# Designing a minibinder against a TACK group hydrogenase maturation protease

The target is a hydrogenase maturation protease from the TACK group.

Target sequence: MSKKTAVIGLGNTLMADEGVGVKVVKELKKQALPPNVEVYEAGTPGLFLISLIEGFDKVILVDAVELKGPPGTIYRLSFEEGLFETSSPTSMHEIDAITALKIAKHTGKLPREVVIVGIEPKVVELGEGLSPEVEAAIPKAVKLLLNELKT

Starting minibinder: MKQYAIVMIINDDDDDDYQPVKARARDKDGDRYYVKVRIAKKEEEDGTLEVPVRVRREGEPEREVTIEIKVKDFDLTYKDIENLVKEVIEEVE

The predicted pose of the binder on its target:
């Protein structure tokens, strides 16, 4: 029937730009969303992420992602089976999420489709609030997410 | 088809007439590909659109490959663009 999709915001809002994933999905919740979409502000869930994603056909993780682009750059990362373990971990700031995804894959709980929407951080240090460049990326990331949620 | 890990860079330089896409891909053998495409945003009648795409396998010169996209309502998703990237890479390997 309808594809069941989760959008999950990751990151620590007490660590400056590392909180961007949570803030993007907070803004996404204000949008009109399809009924088959659930949105979670998960923060730093660790292995609890496995429980959150179980039963979904598609999962979109939103996080700070460091790929050496200008601050505020938005990335869409996709992985096919077999490449997940070798391609990814150093670019996501929520490292425990990567471990959770690997465990979910190994135990047959990983959704068929996993997409990561990443925002390049500028400042990662103790403190609330986003740098101007990362803050400016939020509306663009929400627009990307709305496009991703089209079927 | 081979399996790929794909990173798209979502360009914030909004062009009113085109959607620019830059992507990097890596296959399981470690080969890397760089793809650039601009897709017209204007609504056109249903039909086939031929899109020139620049692709480069690391260590080789850049090539241009033309692909056909069937367009209805001209509403491409990022999943559609991901599939285009895979198709272009398969043409040059």
């Amino acid at each position: 029937m309808s594809k069941k999709t989760a959008v999950i915001g990751l990151g620590n809002t007490l660590m400056a730009d590392e909180g961007v994933g949570v803030k993007v999905v907070k803004e996404l919740k204000k949008q009109a969303l399809p009924p088959n979409v659930e949105v979670y502000e998960a923060g730093t869930p660790g292995l609890f992420l496995i429980s959150l994603i179980e039963g979904f056909d598609k999962v979109i993780l939103v996080d700070a992602v460091e790929l050496k682009g200008p601050p505020g750059t938005i990335y869409r990362l996709s992985f096919e089976e077999g490449l997940f373990e070798t391609s990814s971990p150093t670019s996501m700031h929520e490292i425990d999420a990567i471990t959770a995804l690997k465990i979910a894959k190994h135990t047959g709980k990983l959704p068929r489709e996993v997409v990561i929407v990443g925002i390049e951080p500028k400042v990662v240090e103790l403190g609330e609030g986003l740098s101007p460049e990362v803050e400016a990326a939020i509306p663009k990331a929400v627009k990307l997410l709305l496009n991703e949620l089209k079927t | 088809m081979k399996q790929y890990a794909i990173v798209m860079i979502i360009n914030d330089d909004d062009d009113d007439d085109y959607q620019p896409v830059k992507a990097r891909a890596r296959d399981k053998d470690g080969d890397r590909y760089y793809v650039k495409v601009r897709i017209a945003k204007k609504e056109e009648e249903d039909g086939t659109l031929e899109v020139p795409v620049r692709v480069r396998r690391e260590g080789e010169p850049e090539r241009e490959v033309t692909i056909e996209i069937k367009v209805k309502d001209f509403d491409l998703t990022y999943k559609d663009i991901e599939n285009l990237v895979k198709e272009v890479i398969e043409e040059v390997e």

All structures are computed, and the effect of each replacement is inferred from the predicted interface rather than measured.

## The first strand and its neighbours

The first design makes I9L, D12Q and T77S in the binder. I9 rests against the target's Y75, D12 meets K140, and T77 grazes N147 and K150. It ranks worse than its parent, the starting sequence. L9 adds the target's T73 and S77 reaches T151, but Q12 leaves K140, so removing an acid beside that lysine may outweigh the gains.

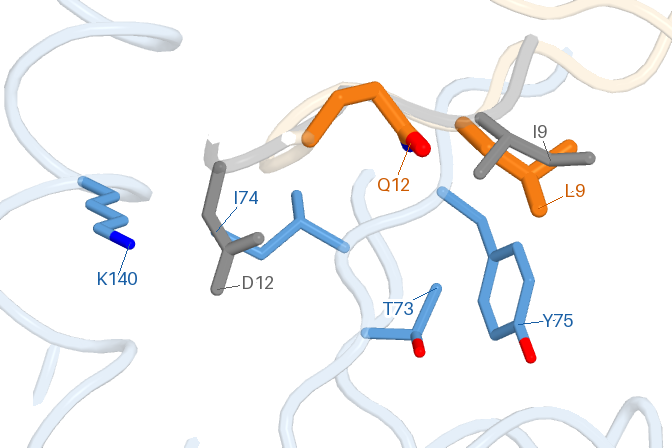
I9L and D12Q near the target's T73, Y75 and K140, with old side chains gray, new ones orange and target residues blue. Here and below, any dashes link polar atoms that lie close in one sampled model; the description keeps to bonds found in a majority of the models.

Next come V7A, R26Q and E82Q. The binder's V7 lies against the target's Y75 and L77, R26 skims L83 and T86, and E82 forms a salt bridge with R76. These replacements are expected to reduce affinity. A7 hardly reaches L77, and Q82 trades the salt bridge for a hydrogen bond. Lost hydrophobic contact and lost charge pairing are both plausible costs.

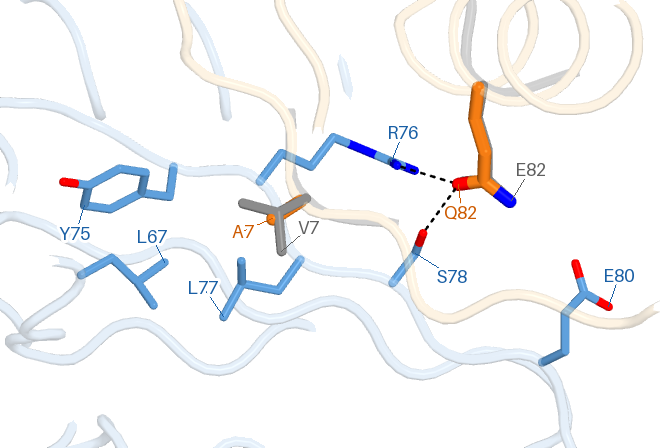
E82Q and V7A beside the target's Y75, R76, L77 and S78.

K72R, D75E and L76V sit in and just before the loop leading into the binder's helix. K72 has no steady partner, D75 pairs with the target's K150, and L76 makes a backbone hydrogen bond to N147. This design is a better predicted binder and becomes the parent. R72 stays free and V76 keeps the hydrogen bond, while E75 both pairs with K150 and lies against it. Glutamate's extra reach may help, though its effect is not isolated.

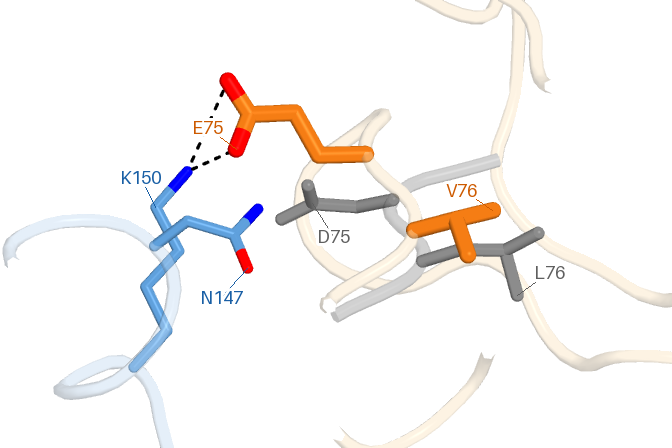
D75E and L76V facing the target's N147 and K150.

Q3R, A5G and V7Q alter the start of the binder, where Q3 touches the target's E80 and L83, A5 touches F79 and L83, and V7 touches L77. The design scores far below the parent, with no reliable placement on the target. Glycine tends to loosen a strand and glutamine puts a polar group against leucine, so either could undermine this edge.

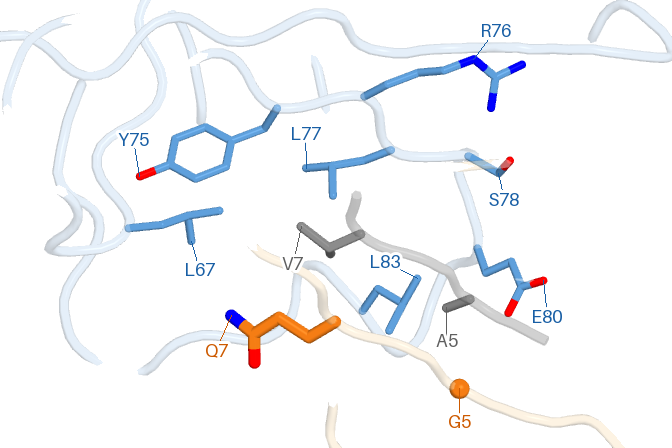
V7Q and A5G with the target's Y75, L77 and L83.

In the design with I9K, K28L and V76W, the outgoing residues contact the target's Y75, L83 and N147, respectively. The set is predicted to be harmful. K9 shifts to the target's T73, L28 has no lasting contact, and W76 loses the hydrogen bond. Farther away, the binder's Y4 loses its backbone pairing with the target's E80, suggesting that the whole strand sits less well.

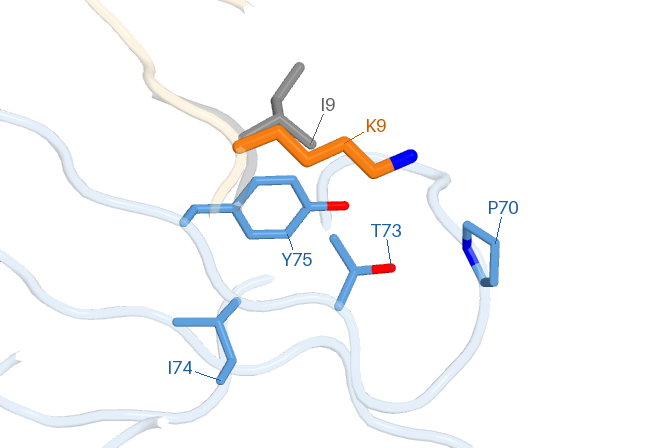
I9K near the target's T73, I74 and Y75.

## Where the strand and helix meet the target

I10W, R26M and K86N follow. The binder's I10 pairs its backbone with the target's I74 and nestles against I74 and L144, R26 brushes L83 and T86, and K86 forms a salt bridge with E80. This design ranks far worse, and its binding mode is uncertain. Tryptophan may be too bulky for the isoleucine's site, and asparagine cannot supply the lysine's charge.

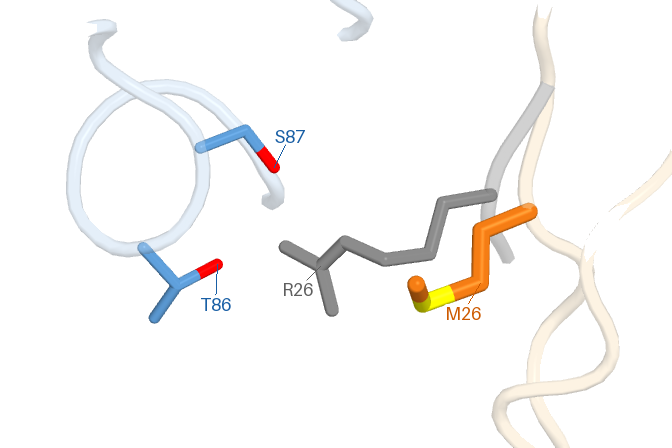
R26M, overlaid on the parent's pose, by the target's T86 and S87.

Y78H, K79L and K86L all fall in the binder's helix. Y78 lies against the target's R76, L144 and N147, while K79 and K86 pair with E113 and E80. The result is a much poorer predicted binder, for which no dependable complex emerges. Shrinking the ring and removing both positive charges probably leaves the helix little to hold.

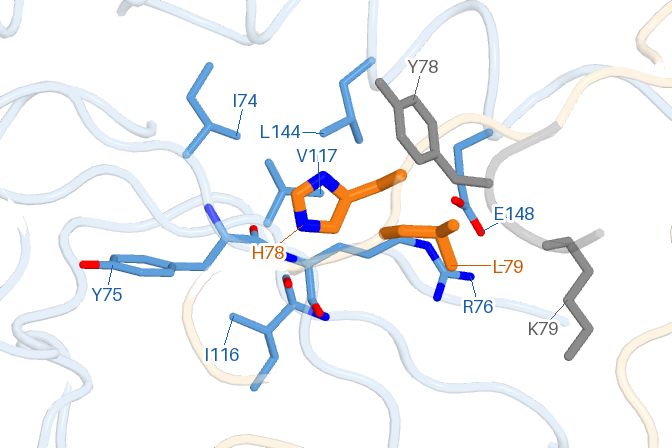
Y78H and K79L, overlaid on the parent's pose, near the target's R76, L144 and E148.

## The flanking loops

Another design combines N11H, D12K and E75D. The binder's N11 grazes the target's T73, and D12 and E75 form salt bridges with K140 and K150. It scores below the parent. H11 makes no steady contact, and K12 puts like charge against K140. D75 keeps its salt bridge but lies less closely along K150, and the neighbouring V76 loses its bond to N147. Both acidic positions therefore seem better suited as they were.

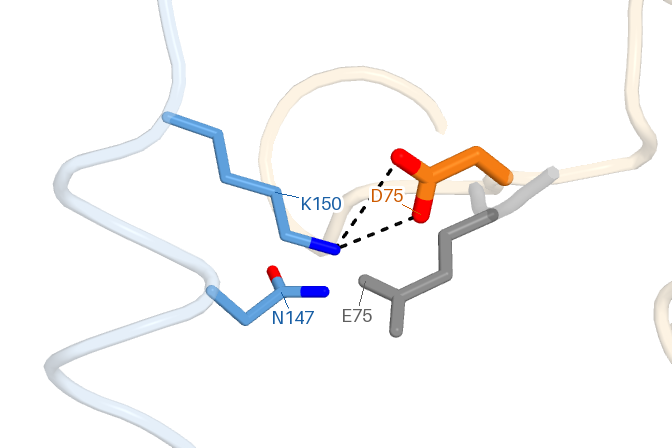
E75D opposite the target's N147 and K150.

Q3Y, N11S and T77N replace a glutamine touching the target's E80 and L83, an asparagine skimming T73, and a threonine skimming N147 and K150. A large drop in affinity is expected, and the binder cannot be placed with confidence. The modest contacts of the old residues do not explain so large an effect.

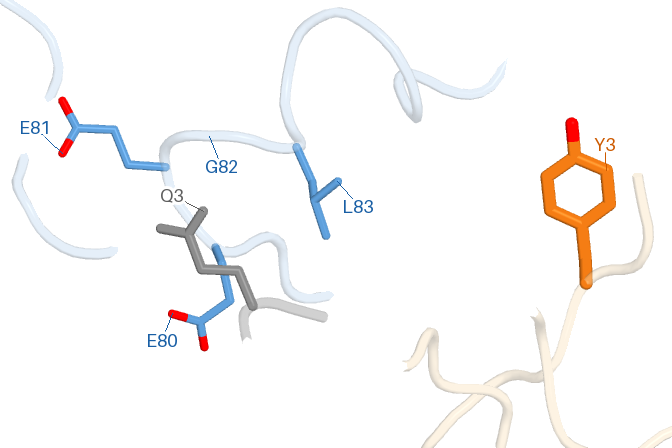
Q3Y, overlaid on the parent's pose, beside the target's E80, E81 and L83.

## The centre of the interface and its rim

I6V, R24W and Y78H come next. The binder's I6 pairs its backbone with the target's S78, R24 just reaches L67, and Y78 contacts R76, L144 and N147. The design ranks far worse. H78 retains those partners and W24 remains marginal, but V6 loses its backbone bond, as does Y4 with the target's E80. The strand appears to peel away, although which replacement causes this is unclear.

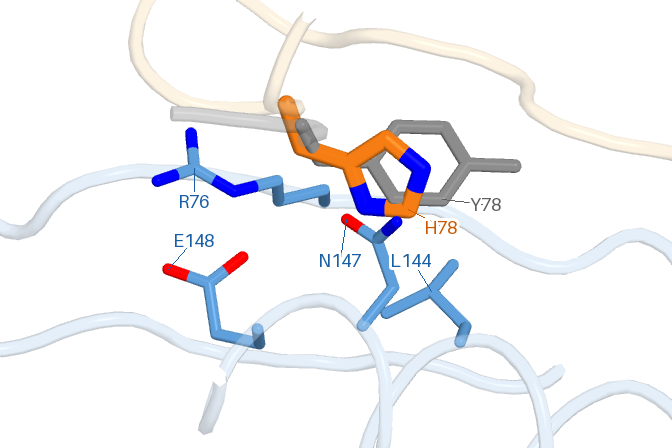
Y78H among the target's R76, L144, N147 and E148.

I6D, I10M and Y78E change both residues whose backbones pair with the target's S78 and I74, along with the tyrosine lying on L144. They are predicted to be very harmful, leaving the complex poorly defined. Aspartate is a weak strand former, and glutamate brings charge to a partly hydrophobic site, either of which could disrupt the centre.

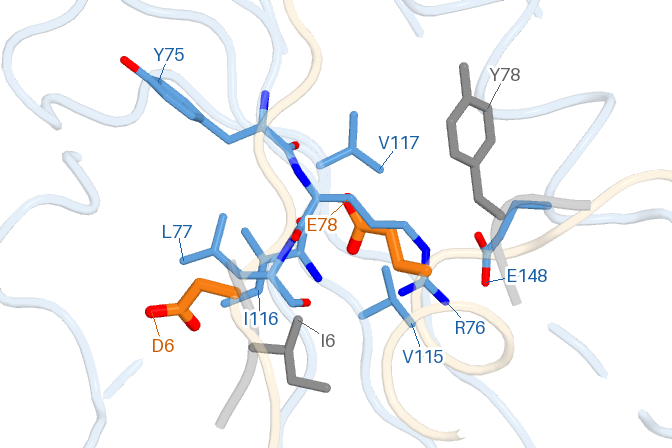
Y78E and I6D, overlaid on the parent's pose, with the target's Y75, R76, L77 and E148.

With D27E, E75Q and K79Q, the binder changes a residue brushing the target's L83 and the partners of K150 and E113. This design falls far below the parent and has no convincing docked arrangement. Glutamine offers length without charge, so the loss of these salt bridges is the likeliest explanation.

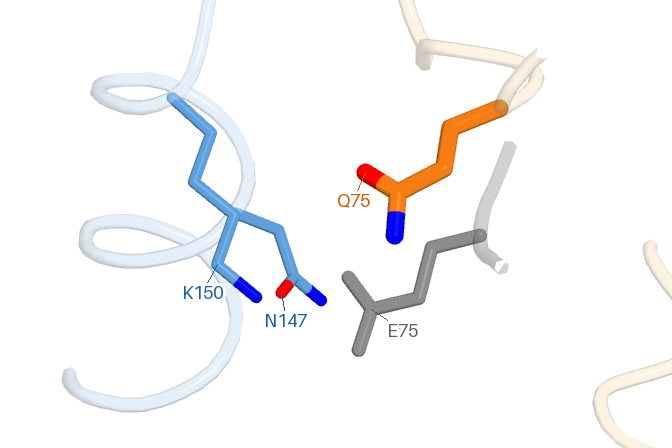
E75Q by the target's N147 and K150.

## The binder's N-terminal edge

Q3K, V7L and D80E are tried together. The binder's Q3 touches the target's E80 and L83, V7 touches L77, and D80 has no steady partner. They are expected to enhance affinity, and this design becomes the parent. K3 forms a salt bridge with the target's E81, and L7 spans L67, Y75 and L77. The binder's E80 stays free, while its R72 gains a hydrogen bond to the target's T151 backbone. Fuller hydrophobic coverage and the new charge pair may both contribute.

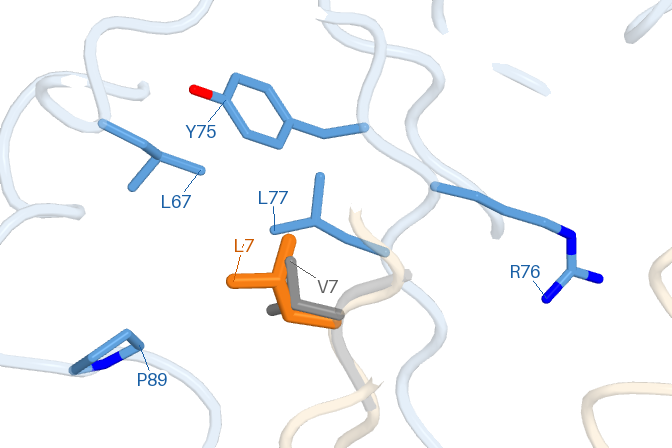
V7L against the target's L67, Y75 and L77.

The next design carries A5G, E44D and E91S. Only A5 has a steady contact, with the target's L83. It is a poorer predicted binder. G5 merely grazes that leucine, D44 and S91 stay off the target, and R72 loses its bond to the target's T151. Even alanine's methyl group may matter here.

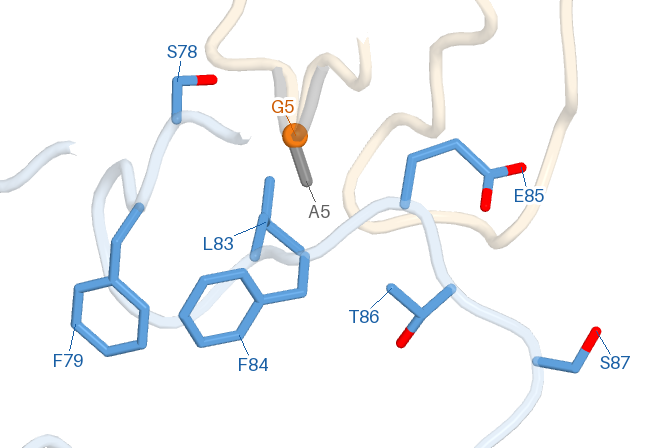
A5G near the target's S78, L83 and E85.

A5G then appears with K2I and E68K. Besides A5's contact with the target's L83, K2 skims E80, and E68 has no partner. This design ranks far worse. Neither I2 nor K68 engages the target, G5 makes only glancing contacts, and K3 and Y4 lose their bonds to the target's E81 and E80. The binder's N-terminus seems to fray, perhaps aided by glycine's flexibility.

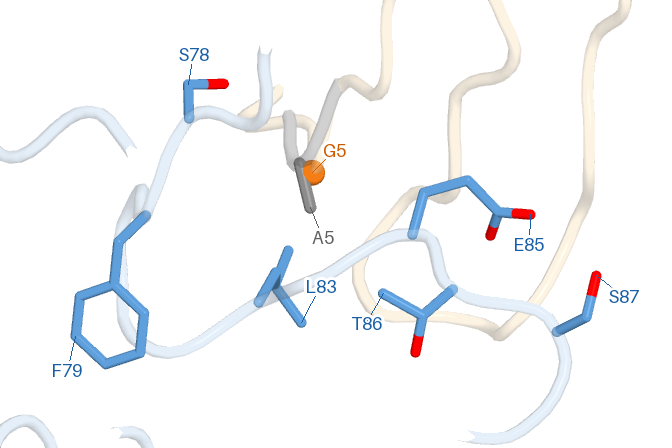
A5G beside the target's S78, F79 and L83.

In A5G, E44D and F74D, the alanine on the target's L83 is again the only old residue with a steady contact. The combination is predicted to be harmful. The new aspartates stay clear, G5 touches only lightly, and Y4 loses its backbone pairing with the target's E80. Glycine is the common suspect, though it is never tested alone.

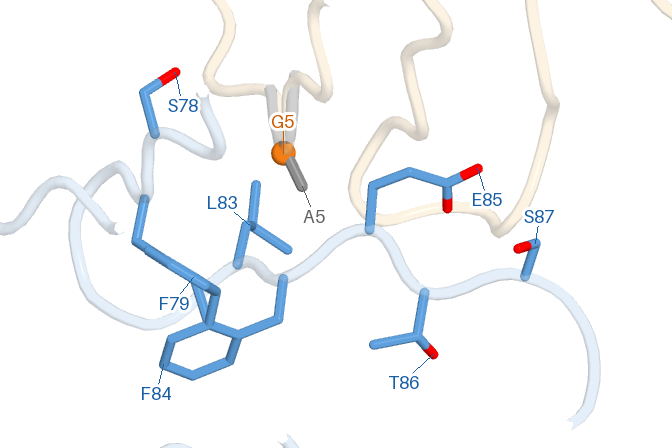
A5G with the target's L83, F84 and E85.

K3N, R26D and R72Q remove positive side chains that pair with the target's E81, rest on T86 and hydrogen bond to T151, respectively. The design scores below the parent. N3 touches the target's E80 and L83 without a salt bridge, D26 makes only faint contacts, and Q72 detaches. The binder's D12 also loses its salt bridge to the target's K140. Several small losses probably add up.

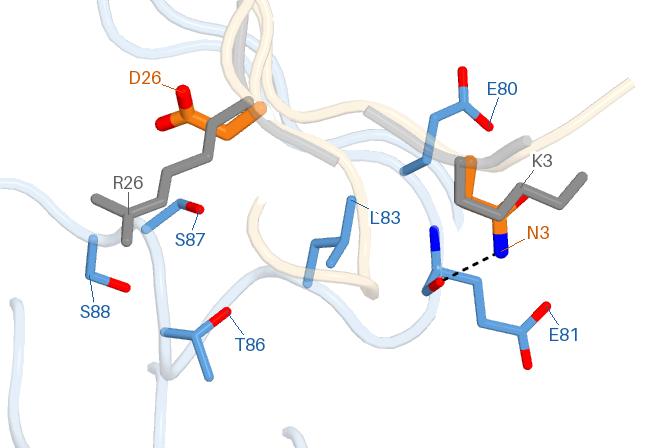
K3N and R26D near the target's E80, E81, L83 and T86.

## What the target wants from a binder

The best design carries Q3K, V7L, K72R, D75E, L76V and D80E. It ranks far better than the start, with a confidently predicted interface.

Final sequence: MKKYAILMIINDDDDDDYQPVKARARDKDGDRYYVKVRIAKKEEEDGTLEVPVRVRREGEPEREVTIEIKVRDFEVTYKEIENLVKEVIEEVE

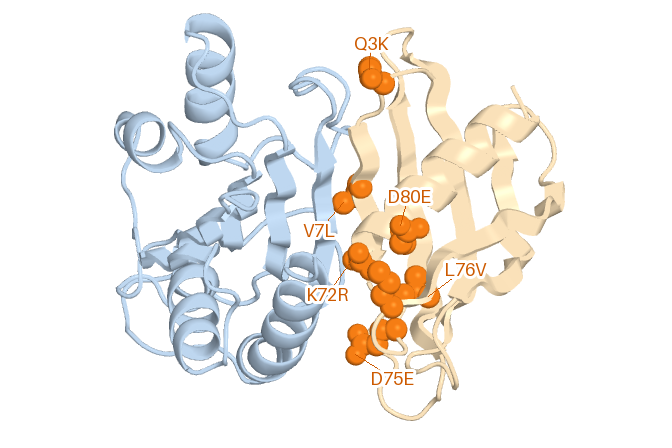
The final complex, with the target pale blue, the binder pale orange and side chains that differ from the start as orange spheres.

The predictions favor a binder strand whose backbone, at positions 4, 6, 8 and 10, pairs with the target's E80, S78, R76 and I74. Its side chains should be largely hydrophobic: alanine at 5 against the target's L83, leucine at 7 across L67, Y75 and L77, and isoleucines at 9 and 10 against Y75 and L144. From the binder's helix, Y78 covers the target's R76, L144 and N147.

Around this core, complementary charges are favored. The binder's K3, K79 and K86 meet the target's E81, E113 and E80, while its D12, E75 and E82 meet K140, K150 and R76. The backbone bond from the binder's V76 to the target's N147 is also worth keeping.

The predictions argue against glycine at binder position 5, small or polar residues at 7, tryptophan at 10 or 76, histidine or glutamate at 78, and neutralizing the salt bridges. Because every design changes several residues at once, these individual preferences remain inferences.